The target is a DUF4259 domain-containing protein from Corynebacterium.

Target sequence: MSSWDEDIFADEANVDFLDELADLEDEEIVAAVDDACALAVSGEAQTEEEQRNALAAATIAAIWAGAPFSAGEVVEDYPFIRDLAGSGSENLNENALELIEGVEEDYDLEPFIEALS

Starting minibinder sequence: SEESERLAEAFAEISRELAERKPDLEEAKRQLEVLEQLKKSPDFPRELRHHLLPLILRVKYAIKAAEAANQ

The two are predicted to dock like this:
Amino acid sequence: MSSWDEDIFADEANVDFLDELADLEDEEIVAAVDDACALAVSGEAQTEEEQRNALAAATIAAIWAGAPFSAGEVVEDYPFIRDLAGSGSENLNENALELIEGVEEDYDLEPFIEALS
Amino acid sequence: SEESERLAEAFAEISRELAERKPDLEEAKRQLEVLEQLKKSPDFPRELRHHLLPLILRVKYAIKAAEAANQ
Repeated sequence: MSSWDEDIFADEANVDFLDELADLEDEEIVAAVDDACALAVSGEAQTEEEQRNALAAATIAAIWAGAPFSAGEVVEDYPFIRDLAGSGSENLNENALELIEGVEEDYDLEPFIEALS
Repeated sequence: SEESERLAEAFAEISRELAERKPDLEEAKRQLEVLEQLKKSPDFPRELRHHLLPLILRVKYAIKAAEAANQ
């Protein structure tokens, strides 16, 4: 069974999301991750793809907050996931935590939840 | 600058169009072409660059959905 981060980053909607993030500068990446989480928490993520993007963003926020990262091949393509460690905020972490806690699939989410708490 | 203002207006126009209705395939392809041009332009305002991301994705998802429906 693959880990949560391996699966969420491999989701077809998130390949495009990660590619678009990779085209941004560091400050813009942080802002885009923050916005994706905020959009979903507010109930304004209009599509299934936007909801999946928000879960990827929440997972990135958790990794920035210190969560372990199992998807090593993904980080080679998207180094900002690891390289921007510490770039999040308390507000981003609160939003990301709400999103991760809503995941009902059978994954071990505790490492992400603990990092965001 | 005048060019930055024109690019910001083009962004605002696409944003308004997407807020008002879901594009059909041809409209989505036109919108994506414009958004990609804005993304490439050094004159596009830096503070707006991260706002291009959700619009580009929404349009790309719309194109993929329309093309899948034609199979």

All structures and binding effects described here are computed predictions, and none has been measured.

The first variant, p.His50Pro, replaces a histidine in the binder's third helix that rests against target Glu28 and Ala31. Predicted binding is much weaker. Proline touches target Ala31 and Ala32 but leaves Glu28, while binder His51 gains a hydrogen bond to target Asp35. Losing histidine's larger ring or constraining the backbone may outweigh that gain.

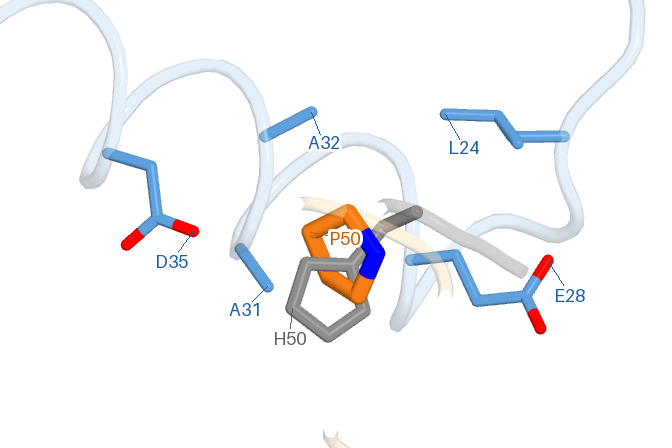
The p.His50Pro site with target Glu28, Ala31 and Ala32, showing the old side chain in gray, the new one in orange and target residues in blue. Here and below, any dashes link polar atoms that lie close in one sampled model; the text counts only contacts that most of the models share.

In p.Ile56Asn + p.Arg58His, the original isoleucine lies against target Glu20 and the arginine forms a salt bridge with target Glu50. The pair weakens predicted binding. Asn56 adds a hydrogen bond to Glu20, but His58 finds no steady partner. The lost salt bridge is a plausible cause, though the substitutions are not tested separately.

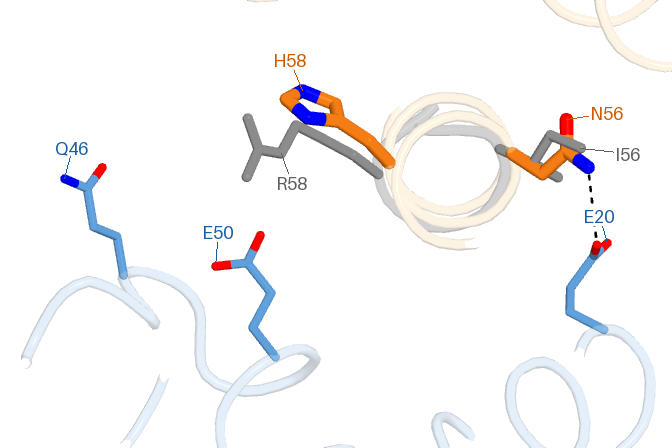
The p.Ile56Asn + p.Arg58His sites with target Glu20, Gln46 and Glu50.

Next, p.His50Pro + p.Tyr61Asp changes both the histidine beside target Glu28 and Ala31 and a tyrosine that touches target Ala13 and Glu49, hydrogen bonding to Asn53 and the Ala13 backbone. Predicted binding is weaker. The binder shifts, bringing Pro50 against target Asp35 and Leu39 and breaking the salt bridges of binder Lys39. Asp61 sits near target Asp16, where like charges probably repel.

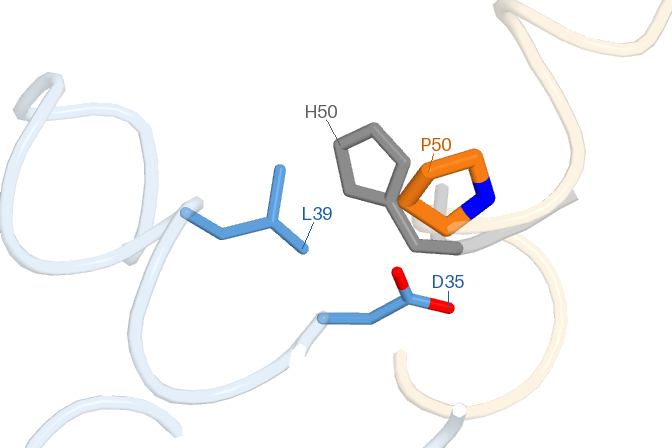
The p.His50Pro site with target Asp35 and Leu39, the old binder overlaid on the new pose.

On its own, p.Tyr61Lys puts a positive charge in place of the tyrosine that spans target Ala13, Glu49 and Asn53. The result is much weaker predicted binding. Lysine forms a salt bridge with Glu49 but loses the other partners, suggesting that charge pairing cannot replace the ring's fit and hydrogen bonding.

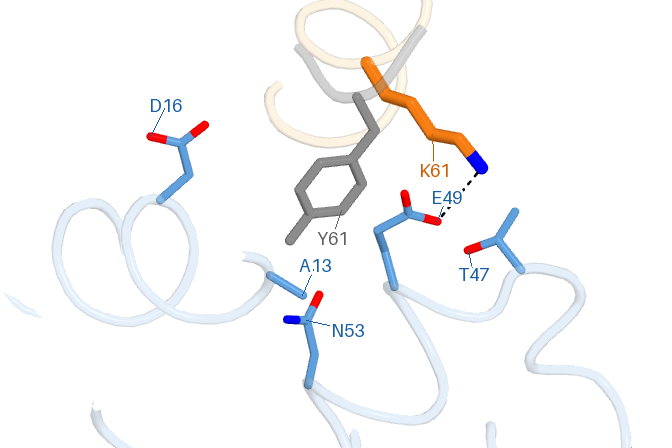
The p.Tyr61Lys substitution among target Ala13, Glu49 and Asn53.

The variant p.Pro42Lys + p.Tyr61Arg alters the same tyrosine and a loop proline with no steady target contact. Predicted binding comes out weaker. Lys42 finds no partner, while Arg61 keeps the tyrosine's hydrogen bonds but no longer nestles against target Ala13. Binder Lys64 also switches from target Asp16 to Glu12. The aromatic shape may matter beyond its hydrogen bonds, although the loop substitution could contribute.

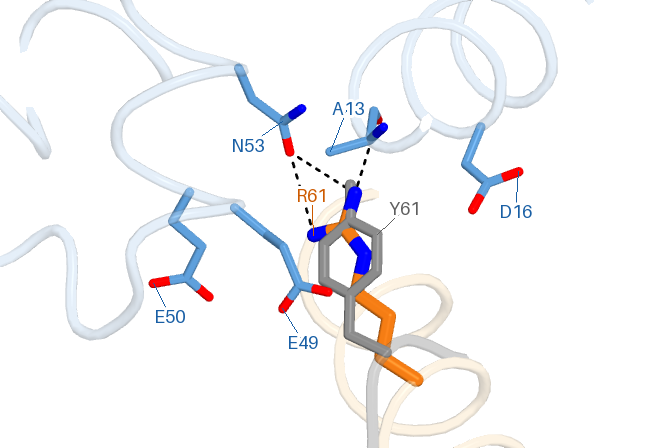
The p.Tyr61Arg substitution among target Ala13, Glu49 and Asn53.

With p.His51Lys, the residue replaced is a third-helix histidine that only grazes target Asp35. Predicted binding is stronger, and this variant becomes the parent sequence. Lysine also makes little contact with Asp35, while binder His50 now reaches target Ala32. The contacts offer no clear explanation, but extra positive charge may suit this acidic surface.

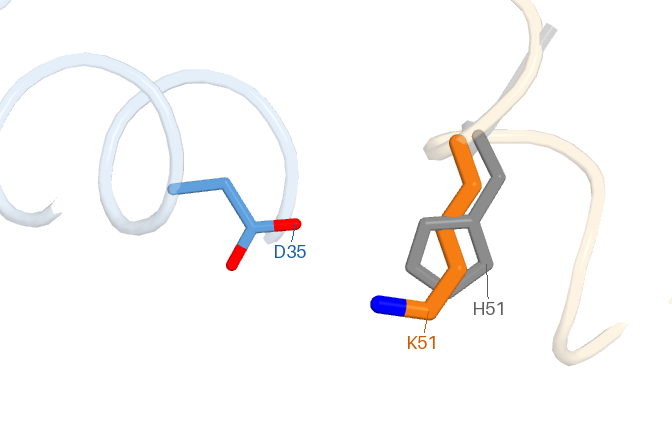
The p.His51Lys substitution beside target Asp35.

On this new parent sequence, p.His50Pro removes a histidine that touches target Glu28, Ala31 and Ala32 and hydrogen bonds to Asp35. This makes predicted binding much weaker. Proline retains only Glu28 and Ala31, and its inability to donate a hydrogen bond may be part of the cost.

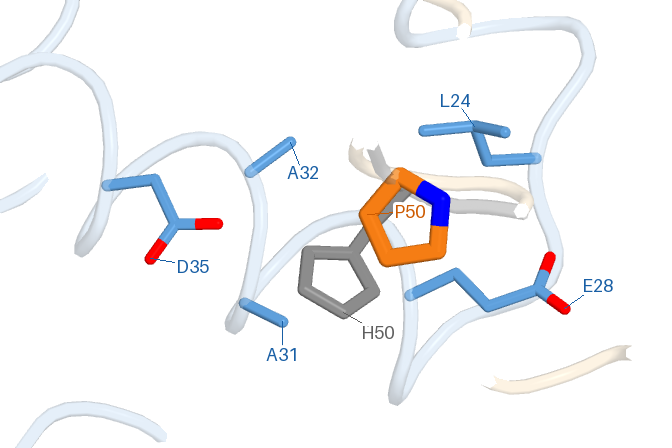
The p.His50Pro site with target Glu28, Ala31, Ala32 and Asp35.

The substitution p.His50Asn exchanges that same histidine, with its surface contacts and bond to target Asp35, for a smaller polar residue. Again, predicted binding is much weaker. Asparagine keeps the hydrogen bond but loses the packing, and binder Arg49 and Leu53 lose touch with target Glu28 and Leu21, respectively. Hydrogen bonding alone appears insufficient here.

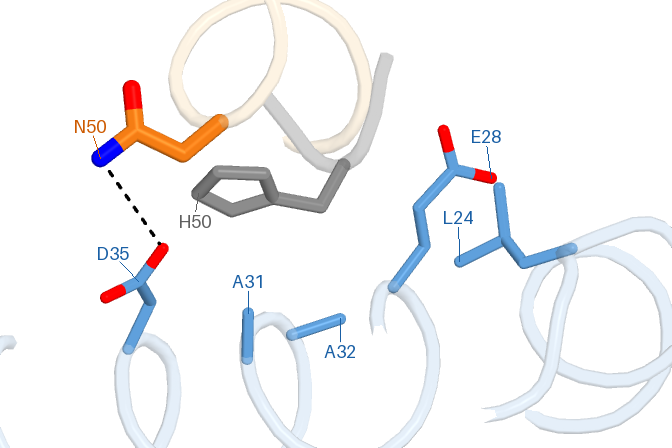
The p.His50Asn site with target Glu28, Ala31, Ala32 and Asp35.

Two third-helix leucines change in p.Leu53Arg + p.Leu57Phe. Both lie against target Phe17 and Glu20, with Leu53 also reaching target Leu21 and Leu57 reaching target Asp16. Predicted binding is far weaker, and the binder cannot be placed reliably. Forcing a charged arginine onto a hydrophobic patch is a possible cause, but this pair cannot establish it.

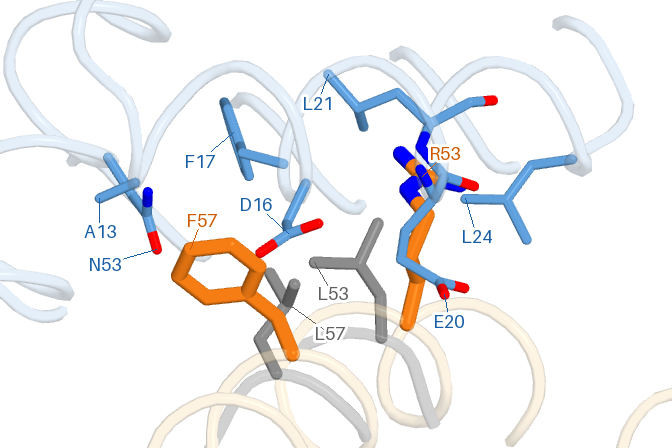
The p.Leu53Arg + p.Leu57Phe variant overlaid on the parent's pose, near target Phe17, Glu20 and Leu21.

In p.Ile56Pro + p.Tyr61Lys, the binder exchanges the isoleucine beside target Glu20 and the tyrosine bonded to target Ala13 and Asn53. Much weaker predicted binding follows, with no dependable model of the complex. A mid-helix proline may disrupt the backbone, adding to a lysine substitution that was already unfavorable alone.

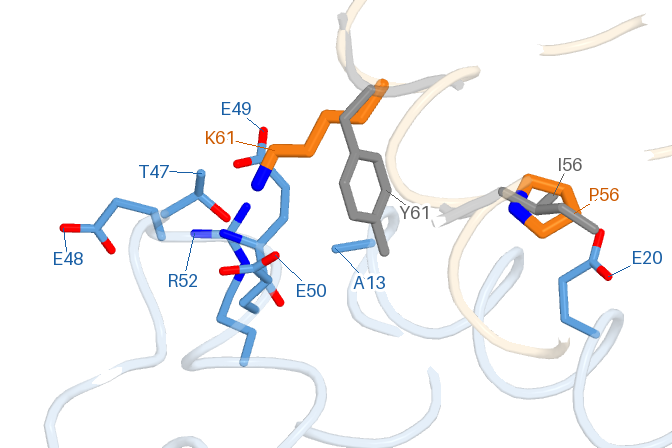
The p.Ile56Pro + p.Tyr61Lys variant overlaid on the parent's pose, near target Ala13, Glu20 and Glu49.

The variant p.Arg46Lys + p.Lys64His changes residues that form salt bridges with target Glu27 and Asp16, respectively. Predicted binding is weaker than for the parent sequence. Lys46 merely brushes target Glu28, His64 scarcely reaches Asp16, and binder Tyr61 loses its packing against target Ala13. Shorter side chains, and histidine's mostly neutral state, probably serve these charge pairs less well.

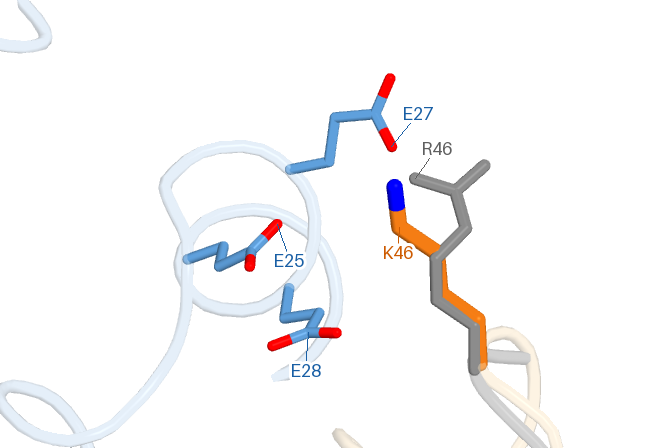
The p.Arg46Lys substitution near target Glu25, Glu27 and Glu28.

Next comes p.His50Pro + p.Pro54Leu. The histidine contacts target Glu28, Ala31, Ala32 and Asp35, while Pro54, a helical turn along, has no steady partner. Predicted binding is stronger, and both substitutions join Lys51 in the parent sequence.

Pro50 sits against target Glu28, Ala31 and Ala32, and Leu54 reaches target Asp35 and Ala36. Binder Lys51 now forms a salt bridge with Asp35, binder Leu53 reaches target Leu24, and binder Arg58 bonds to the backbone of target Glu44, though binder Ile56 leaves target Glu20. Since p.His50Pro alone was very unfavorable in the same background, Leu54 makes the difference, perhaps by filling empty space and restoring a regular helix. Whether it needs Pro50 is untested.

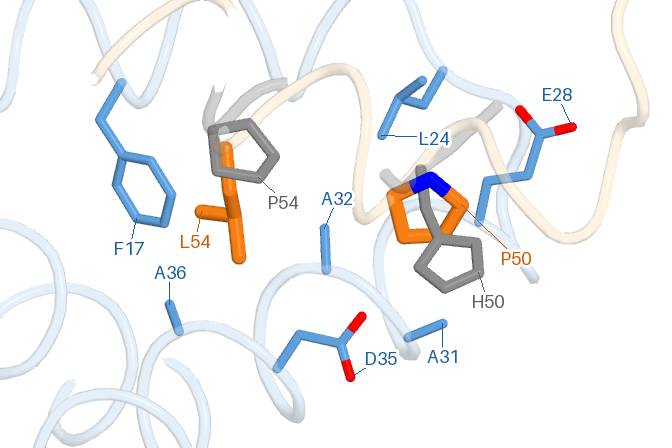
The p.His50Pro + p.Pro54Leu sites with target Glu28, Ala31, Ala32, Asp35 and Ala36.

In p.Lys39Phe + p.Arg58Lys, the original second-helix lysine pairs with target Glu20 and Asp23, and the arginine engages target Glu44, Gln46 and Glu50. Together they give weaker predicted binding. Phe39 trades its salt bridges for contact with target Leu24, Lys58 keeps only Glu50, and binder Lys64 loses target Asp16. The lost polar contacts probably matter, though either substitution could be responsible.

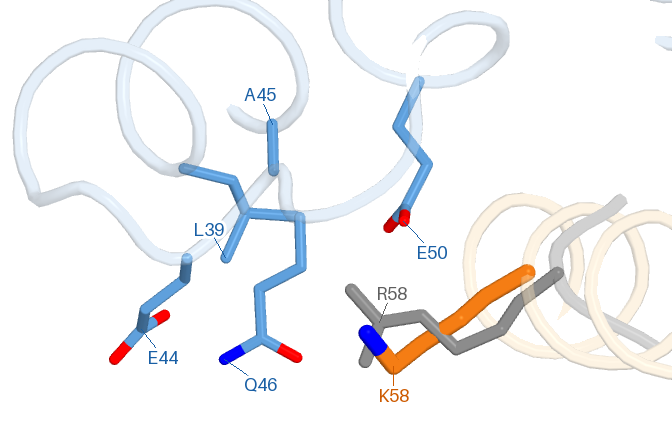
The p.Arg58Lys substitution near target Glu44, Gln46 and Glu50.

The pair p.Leu18Phe + p.Tyr61Met replaces a first-helix leucine with no steady target contact and the tyrosine now touching target Ala13, Glu49, Glu50 and Asn53. Predicted binding becomes much weaker. Phe18 has no target partner, and Met61 retains only the glutamates. Losing the tyrosine's ring and hydroxyl is the likely cause, although Phe18 could disturb the binder's fold.

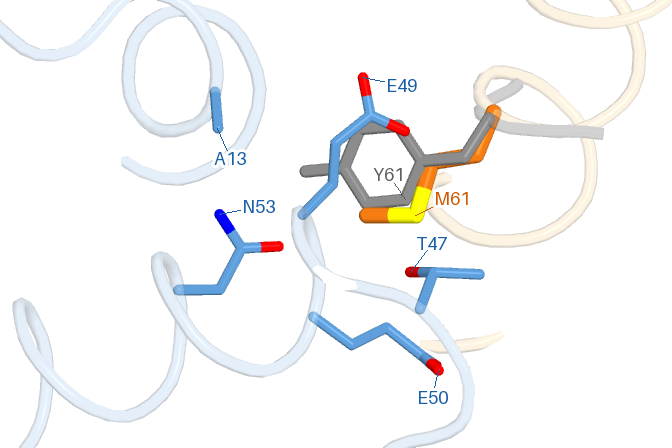
The p.Tyr61Met substitution among target Ala13, Glu49, Glu50 and Asn53.

Tested alone, p.Leu57Phe enlarges the side chain lying against target Asp16, Phe17 and Glu20. Predicted binding is about the same, so the parent sequence stays. Phenylalanine keeps the same partners while salt bridges rearrange elsewhere. This tolerance points toward Arg53 as the problem in the earlier pair, although the background has since changed.

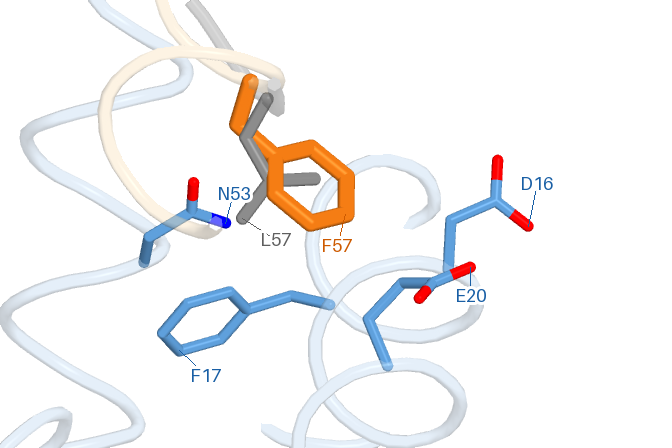
The p.Leu57Phe substitution against target Asp16, Phe17 and Glu20.

With p.Arg49His, the binder exchanges an arginine that leans on target Glu28. Predicted binding is essentially unchanged, and the substitution is not kept. Histidine touches target Leu24 as well as Glu28, suggesting that this position can manage without a full positive charge.

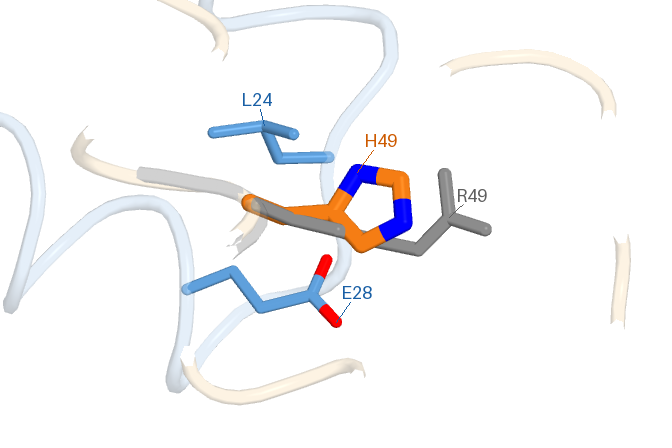
The p.Arg49His substitution beside target Leu24 and Glu28.

The best design overall carries p.His50Pro + p.His51Lys + p.Pro54Leu, and its predicted binding is much stronger than that of the starting design.

Final sequence: SEESERLAEAFAEISRELAERKPDLEEAKRQLEVLEQLKKSPDFPRELRPKLLLLILRVKYAIKAAEAANQ

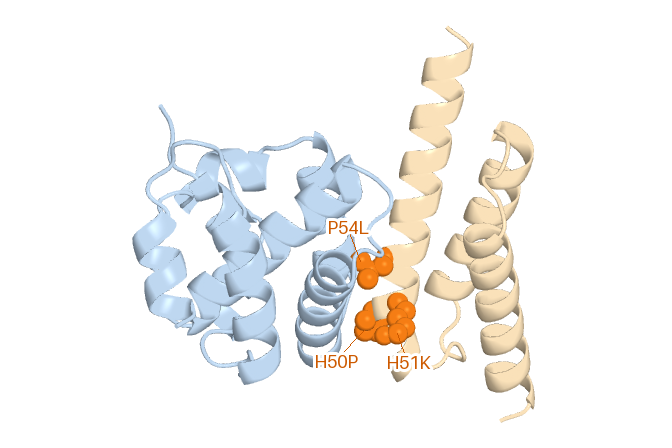
The final complex, with the target in pale blue, the binder in pale orange and side chains that differ from the start as orange spheres.

Against this target, the predictions favor a third helix with a hydrophobic center and positive charges around it. Binder Leu53 and Leu57 cover the patch around target Phe17, with phenylalanine tolerated at 57, while binder Leu54 extends the contact to target Asp35 and Ala36. Binder Tyr61 combines an aromatic ring with hydrogen bonding, and every variant replacing it has weaker predicted binding.

Around that center, the predictions favor long basic side chains at binder positions 39, 46, 51, 58 and 64, although only Lys51 is tested in isolation. Binder Lys60 also pairs with target Glu20 but is never varied, and position 49 accepts histidine. The modelled results argue against shortening or neutralizing the salt-bridging residues, placing a charge at 53 or a proline at 56, and replacing His50 on its own: proline there is favored only alongside Leu54.